The target is phage regulatory protein CII (CP76).

Target sequence: MTRDFSSYLKNHTEALVKDVGVEAACAITGKSKATLGRYYSHHDEHANRYMPIDTVAHLEDAAGYPHVTTALAELAGLHLARSRNDPSARDGHVTSDVALLSRRFGLLMEAYAEAIADNVITTAEARQMLAETMELQKVLVEMKLHLEAATD

Starting minibinder sequence: NKEIAKKFIEALKSFENNPKKLIKIIDDLIEFLDEFDDSAEEILKLADKKSDDDSEYKPRIDKKDLLDKMEKSFEKIMEELEESIKEKRKQ

Backbone model:
Amino acid sequence: MTRDFSSYLKNHTEALVKDVGVEAACAITGKSKATLGRYYSHHDEHANRYMPIDTVAHLEDAAGYPHVTTALAELAGLHLARSRNDPSARDGHVTSDVALLSRRFGLLMEAYAEAIADNVITTAEARQMLAETMELQKVLVEMKLHLEAATD
Amino acid sequence: NKEIAKKFIEALKSFENNPKKLIKIIDDLIEFLDEFDDSAEEILKLADKKSDDDSEYKPRIDKKDLLDKMEKSFEKIMEELEESIKEKRKQ
Repeated sequence: MTRDFSSYLKNHTEALVKDVGVEAACAITGKSKATLGRYYSHHDEHANRYMPIDTVAHLEDAAGYPHVTTALAELAGLHLARSRNDPSARDGHVTSDVALLSRRFGLLMEAYAEAIADNVITTAEARQMLAETMELQKVLVEMKLHLEAATD
Repeated sequence: NKEIAKKFIEALKSFENNPKKLIKIIDDLIEFLDEFDDSAEEILKLADKKSDDDSEYKPRIDKKDLLDKMEKSFEKIMEELEESIKEKRKQ
């Protein structure tokens, strides 16, 4: 069976960045949003671009879970012991993911509806929509990790 | 609005037993949200160029094309999910 190491690492790199939060990750690492995004981009032009290990270490120190370190251990045929916050191992994670997704999608649709009510989007409304899409992306990435674990 | 969100969540629930297909749908949605974020950031850049004393009060910006694009993208995602549900029900 062939595993795509690049996609696996990039998915967990994305989970790390979004677990920390993109703005906080930029502040911690001194890297731009575009640079961090290239580390986990699946596009061919960025396919060989990976997060440096020192950047991983800084972000994992701030994260709730060592996403990339765990992925590397699994690629080596190892499993890290005693992970209590492993997003891919939580009981009923797919069902609870759908409920959380429903909440975040509803909040995004409310923000969108408010923004289009008068055909004018204020800076406050644009910031609110960015915050809601960021929270929704966190839920989606965690759901993807849960689904990947289910296909082991 | 609320009806669209309910359809979207129901479609996602119908795929919970097909993780590879759901992962692809999730990736497509993440890509859409990244494009949505880029569009919102562009709006913020335009607001900054106009004036700092207008931060709470904004003149009309040509956002209609952006909002129409966002609405069409949501409709396209919903159509793809509905089509996938029909294929799953045939199985």

All structures and changes in binding described here come from computer prediction, with nothing measured at the bench.

The first mutant makes two swaps on binder helix 2, D37L and L44H. Asp37 hydrogen-bonds to the target's Thr133 and Gln137, while Leu44 rests on its Thr123, Ala126 and Arg127. The pair is computed to be unfavorable, so the starting design remains the baseline. No reliable pose emerges, but leucine cannot make aspartate's hydrogen bonds, which may contribute.

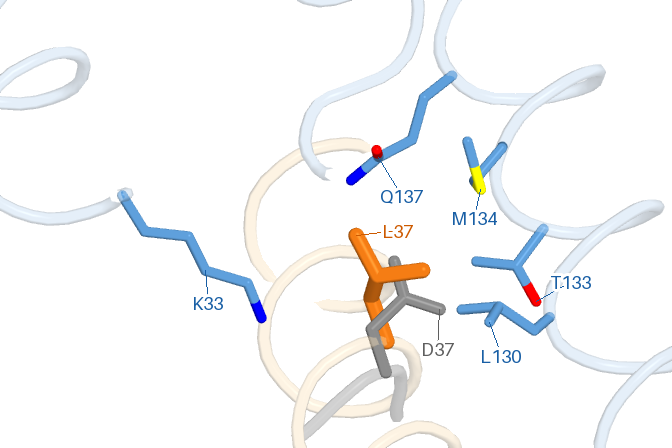
D37L near target Leu130, Thr133 and Gln137, with the old side chain gray, the new one orange and target residues blue. These views use one predicted model apiece and draw its polar contacts as dashes; a bond that most other predictions lack is treated as absent in the text.

A40T and L44I alter the same stretch, where Ala40 touches target Leu130 and Leu44 sits a turn away. The predicted effect is positive, and both are kept. Thr40 adds target Ala126, while Ile44 holds target Ala126 and Arg127 but leaves Thr123. Threonine may fill space that alanine leaves empty.

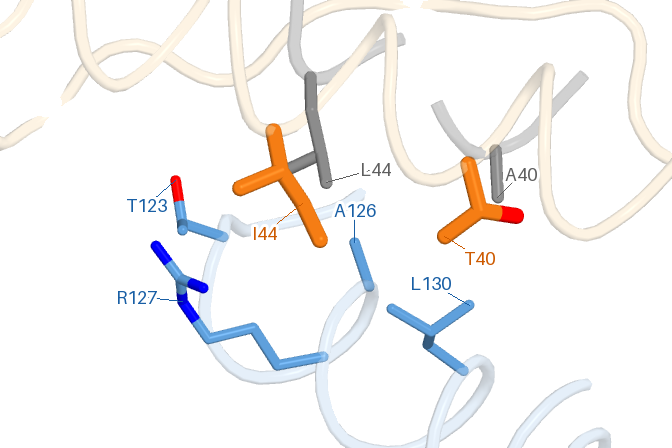
L44I and A40T beside target Thr123, Ala126, Arg127 and Leu130.

Next come F8L on helix 1 and I30L, D37E and E41R on helix 2. On the target, Phe8 grazes Leu101, Ile30 meets Leu140, Asp37 bonds to Thr133 and Gln137, and Glu41 pairs with Lys33. This mutant is computed to be favorable and becomes the baseline. Leu8 now reaches target Phe105, and Leu30 spreads across target Gln137, Leu140 and Val141. Glu37 keeps the Gln137 bond, and Arg41 forms a salt bridge with target Glu23. Broader packing and the new charge pair could both help.

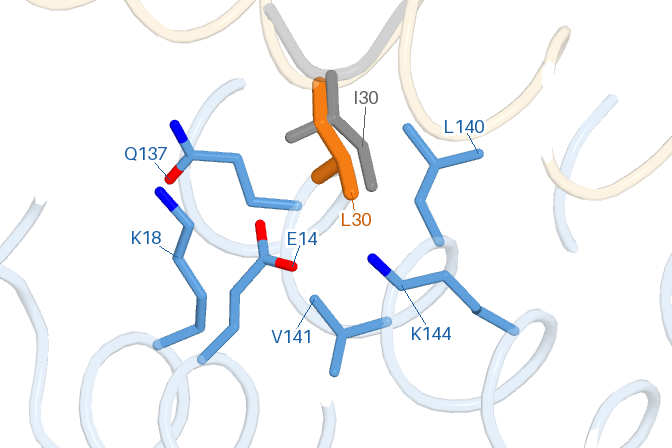
I30L among target Gln137, Leu140, Val141 and Lys144.

N1R replaces the binder's first residue, which touches target Met109, and F36Y adds a hydroxyl to a helix 2 ring lying against target Leu108, Tyr112 and Thr133. Here the predicted effect is negative. Arg1 finds no lasting partner, and although Tyr36 gains target Met129, binder Thr40 loses it. The hydroxyl may suit this largely nonpolar patch poorly.

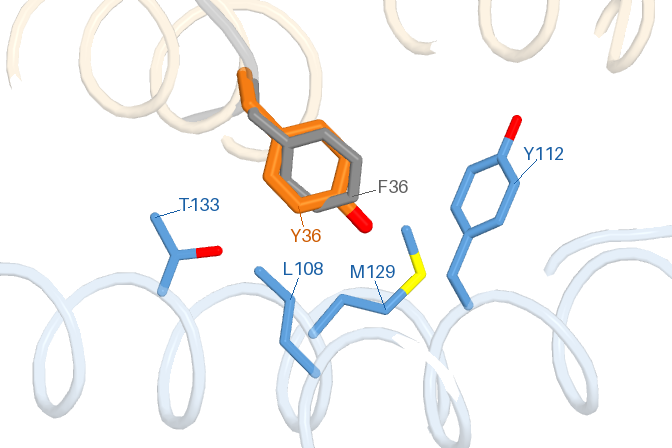
F36Y with target Leu108, Tyr112, Met129 and Thr133.

On helix 2, L22V shortens a contact with target Leu147, and E37F replaces the glutamate bonded to target Gln137. Together they are computed to be strongly unfavorable. The binder cannot be placed with confidence, so any reason is tentative, but once again position 37 has traded a carboxylate for a hydrophobic group.

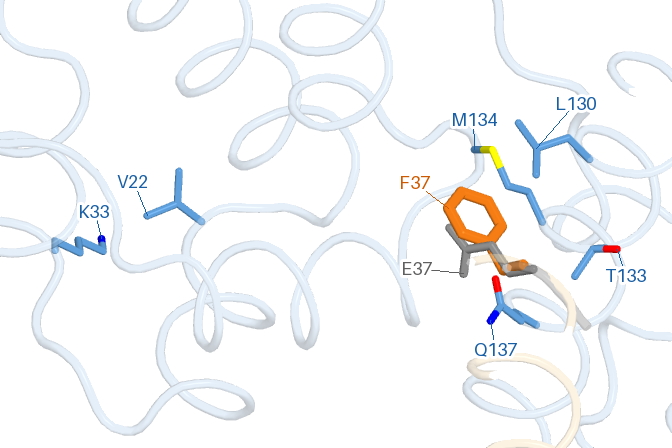
E37F near target Leu130, Thr133, Met134 and Gln137.

A5K and F74E involve helices 1 and 3. Ala5 touches target Phe105, and Phe74 covers target Phe105, Met109 and Tyr112. The predicted effect is negative. Lys5 only brushes target Ser102 and Gly106, Glu74 scarcely reaches Met109, and binder Ile4 and Leu8 come off Phe105. Charges probably fit badly on this hydrophobic surface.

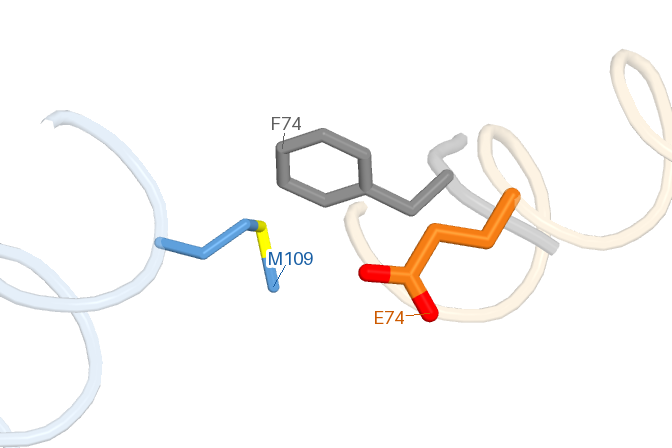
F74E beside target Met109, with the old binder overlaid on the new pose.

L30K and T40A revisit helix 2, where Leu30 covers target Gln137, Leu140 and Val141, and Thr40 meets target Ala126, Met129 and Leu130. The mutant is computed to be very unfavorable. Lys30 retains just a glancing contact with Leu140, and Ala40 keeps only Leu130. Thinner packing at both sites is the likely cost.

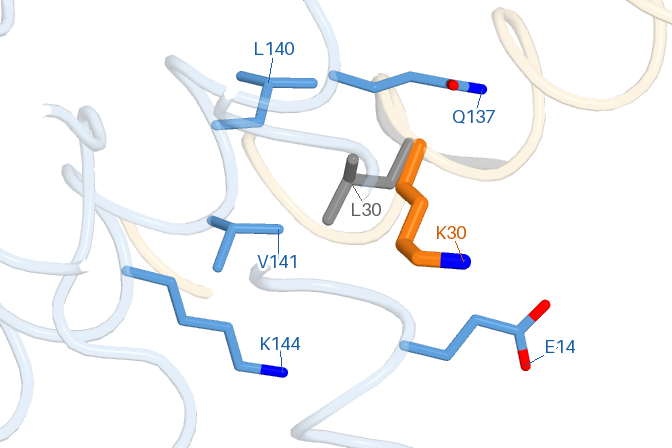
L30K facing target Gln137, Leu140, Val141 and Lys144.

A5V enlarges the helix 1 residue on target Phe105, while I26V trims a helix 2 residue against target Leu140, Met143 and Lys144. With a positive predicted effect, both swaps join the baseline. Val5 adds target Met109, and Val26 keeps Leu140 and Met143. Binder Ile4 also gains Met109 and binder Phe32 gains Phe105, suggesting that the helices settle better onto that patch.

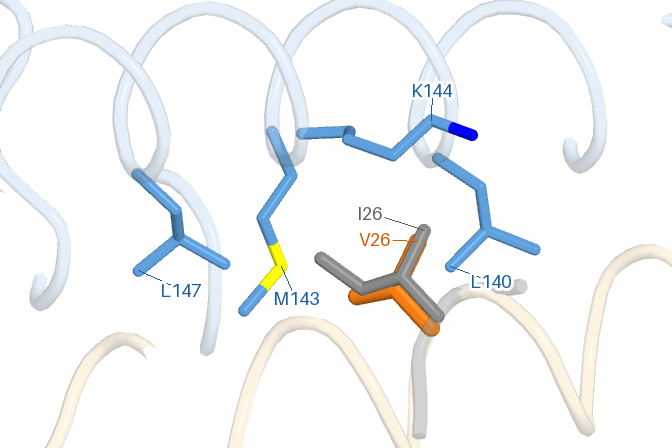
I26V against target Leu140, Met143, Lys144 and Leu147.

I9K on helix 1 is paired with F36Y. Ile9 lies on target Ser102, and Phe36 on target Leu108, Tyr112 and Met129. The predicted effect is strongly negative. Lys9 holds Ser102 and adds target Val98, but Tyr36 exchanges its hydrophobic partners for target Thr133. That lost packing may matter, though the lysine could share the blame.

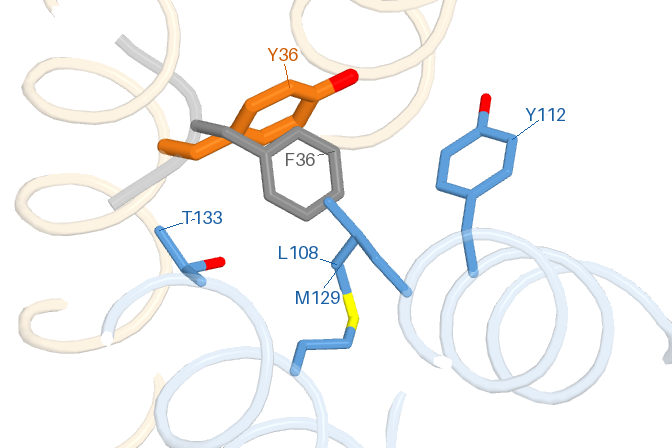
F36Y amid target Leu108, Tyr112, Met129 and Thr133.

L12G removes a helix 1 side chain from target Val98 and Leu101, and D38P replaces a helix 2 aspartate paired with target Lys33. This combination is computed to be highly unfavorable. There is no trustworthy pose to inspect, but glycine and proline both tend to destabilize helices, and neither can reproduce the old contacts.

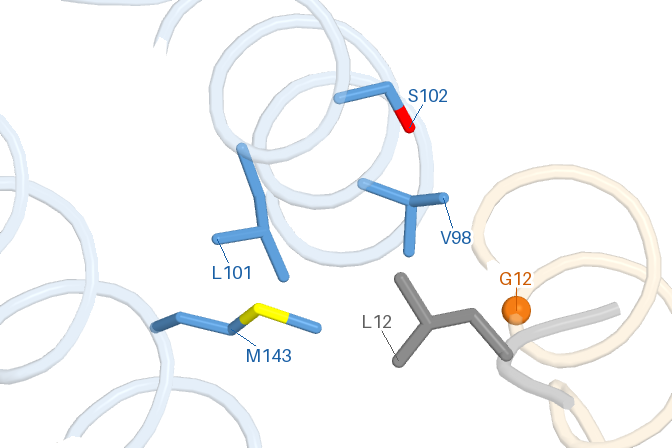
L12G near target Val98, Leu101, Ser102 and Met143.

L22R and F32P change helix 2 residues that touch target Leu147 and Phe105, respectively. Their predicted effect is large and negative. Arg22 still lies on Leu147, but Pro32 has no stable contact, and binder Phe36 loses target Leu108. Proline plausibly distorts the helix as well as removing an aromatic ring.

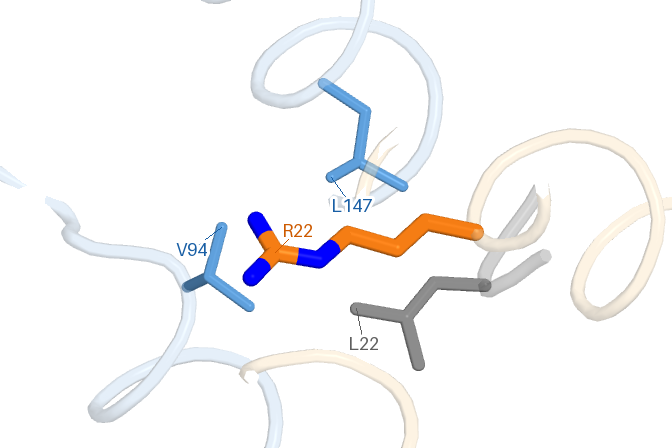
L22R beside target Val94 and Leu147.

L8V, I23N, F32I and E71R span all three helices. On the target, Leu8 touches Leu101 and Phe105; Ile23 meets Lys144, Leu147 and Glu148; Phe32 rests on Phe105; and Glu71 skims Tyr112. The set is computed to be unfavorable. Val8 keeps only Phe105, Asn23 makes faint contacts, Ile32 disengages, and Arg71 stays marginal. Reduced hydrophobic coverage seems the simplest explanation.

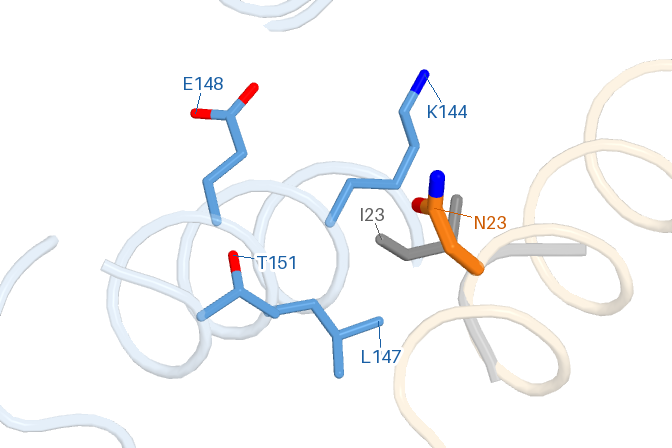
I23N with target Lys144, Leu147, Glu148 and Thr151.

L33A and I43L both fall on helix 2. Leu33 sits against target Thr133, Leu136 and Gln137, and Ile43 against target Ile121 and Ala126. The predicted effect is positive, making this the new baseline. Ala33 keeps only Gln137 and Leu43 touches lightly, so their own contacts do not explain the gain. Perhaps less bulk lets neighbors settle: binder Phe32 reaches target Leu108, and binder Asp34 trades target Lys33 for a salt bridge to Lys18 and a hydrogen bond to Gln137.

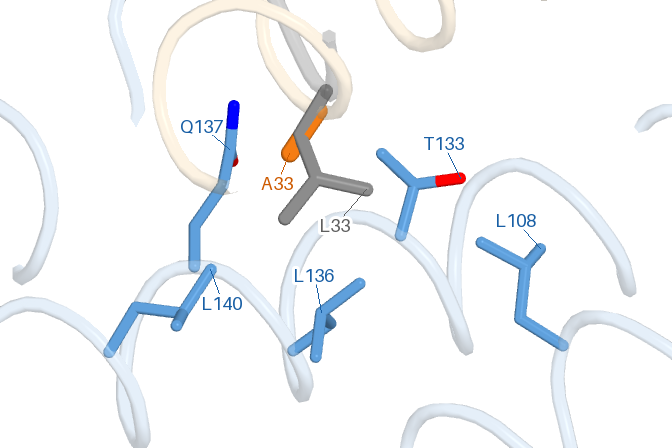
L33A among target Thr133, Leu136, Gln137 and Leu140.

In the mutant with V5T and L30D, the outgoing Val5 brushes target Phe105, Gly106 and Met109, while Leu30 covers target Leu140 and Val141. It is computed to be unfavorable. Thr5 rests on Phe105, but Asp30 hardly reaches Leu140. Taken with the earlier lysine, this suggests that position 30 dislikes either charge.

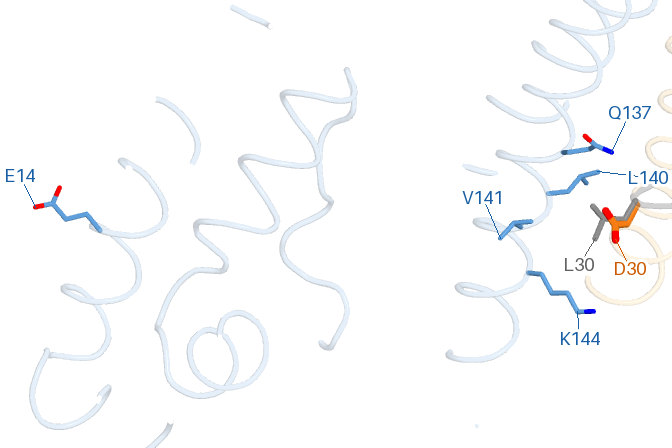
L30D facing target Gln137, Leu140 and Val141.

F36Y now accompanies L67V on helix 3. Phe36 contacts target Leu108, Tyr112 and Met129, and Leu67 contacts target Ile121. A negative effect is predicted. Tyr36 loses Met129, and Val67 leaves Ile121, merely grazing target Tyr112 and Ile116. Tyrosine has now fared poorly with different partners, which implicates the hydroxyl without isolating it.

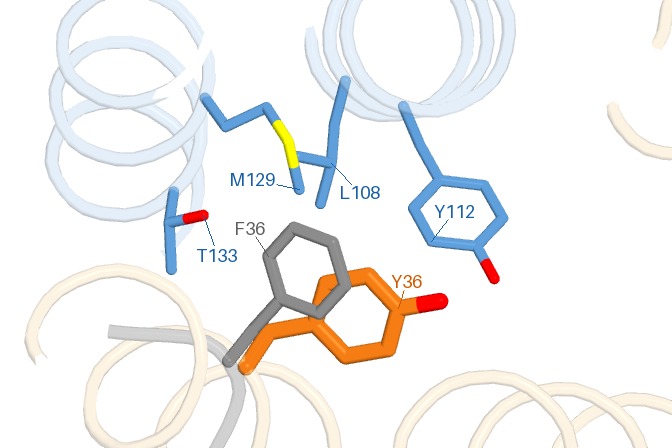
F36Y against target Leu108, Tyr112, Met129 and Thr133.

L12Q and E71Q put glutamines on helices 1 and 3, where Leu12 lies on target Val98 and Leu101 and Glu71 skims target Tyr112. The swaps are computed to be strongly unfavorable. The binder shifts, leaving Gln12 loosely by target Thr95, Ser96 and Asp97. Gln71 meets target Phe105, which binder Ile4 and Leu8 lose. Leucine at 12 probably helps anchor helix 1.

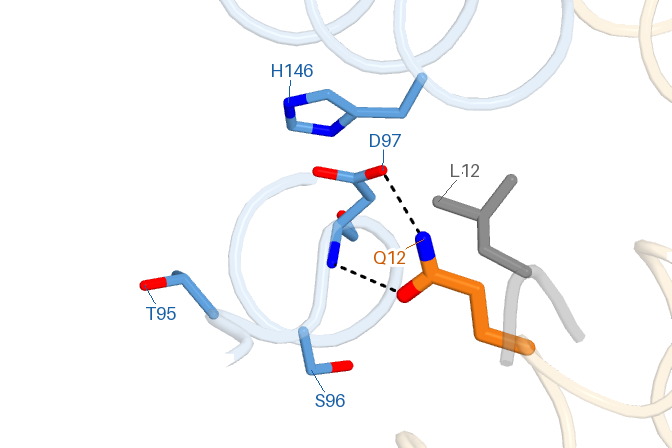
L12Q near target Thr95, Ser96, Asp97 and His146, with the old binder overlaid on the new pose.

V26F and L43M return to helix 2. Val26 sits on target Leu140 and Met143, while Leu43 lightly touches target Ile121, Ala126 and Met129. The predicted effect is strongly negative. Phe26 actually adds target Leu101, Lys144 and Leu147, and Met43 settles on Ile121, though binder Ala47 loses target Thr123. The contacts offer no clear explanation, but the ring may be too bulky for its site.

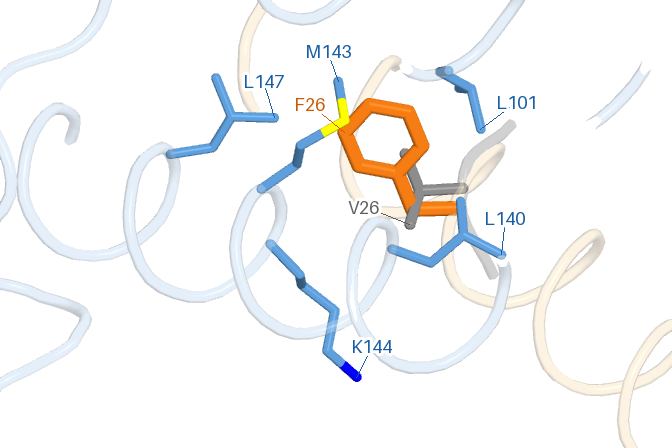
V26F among target Leu101, Leu140, Met143, Lys144 and Leu147.

The best design is therefore the baseline reached with L33A and I43L, which also carries A5V, F8L, I26V, I30L, D37E, A40T, E41R and L44I. It is computed to be far more favorable than the start, with a confidently predicted interface.

Final sequence: NKEIVKKLIEALKSFENNPKKLIKIVDDLLEFADEFEDSTRELIKLADKKSDDDSEYKPRIDKKDLLDKMEKSFEKIMEELEESIKEKRKQ

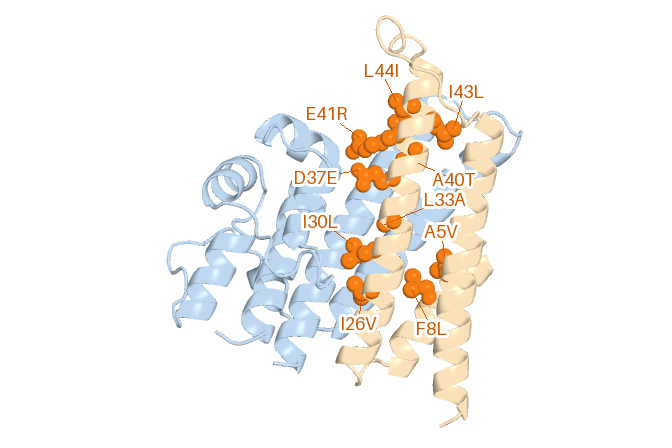
The final complex, with the target pale blue, the binder pale orange and side chains that differ from the start as orange spheres.

Against this target, the predictions favor a long hydrophobic face with polar partners alongside, although every swap came with others and individual preferences remain inferences. On helix 1, Ile4 and Leu8 cover target Phe105, and Leu12 covers target Val98 and Leu101. Helix 2 carries most of the interface, with aliphatic residues at 22, 23, 26 and 30 along the target's Leu140 to Leu147 stretch. Binder phenylalanines at 32, 36 and 74 suit the patch formed by target Phe105, Leu108, Met109 and Tyr112.

Modest size is favored at binder Val26, Ala33 and Thr40, as is an acidic residue at 37 that can hydrogen-bond to target Gln137. Binder Asp27, Asp34, Asp38, Arg41 and Asp48 supply complementary charges. The predictions argue against charge at 30 or 74, glycine or a polar residue at 12, tyrosine at 36, a large ring at 26, hydrophobic groups at 37 and proline within helix 2.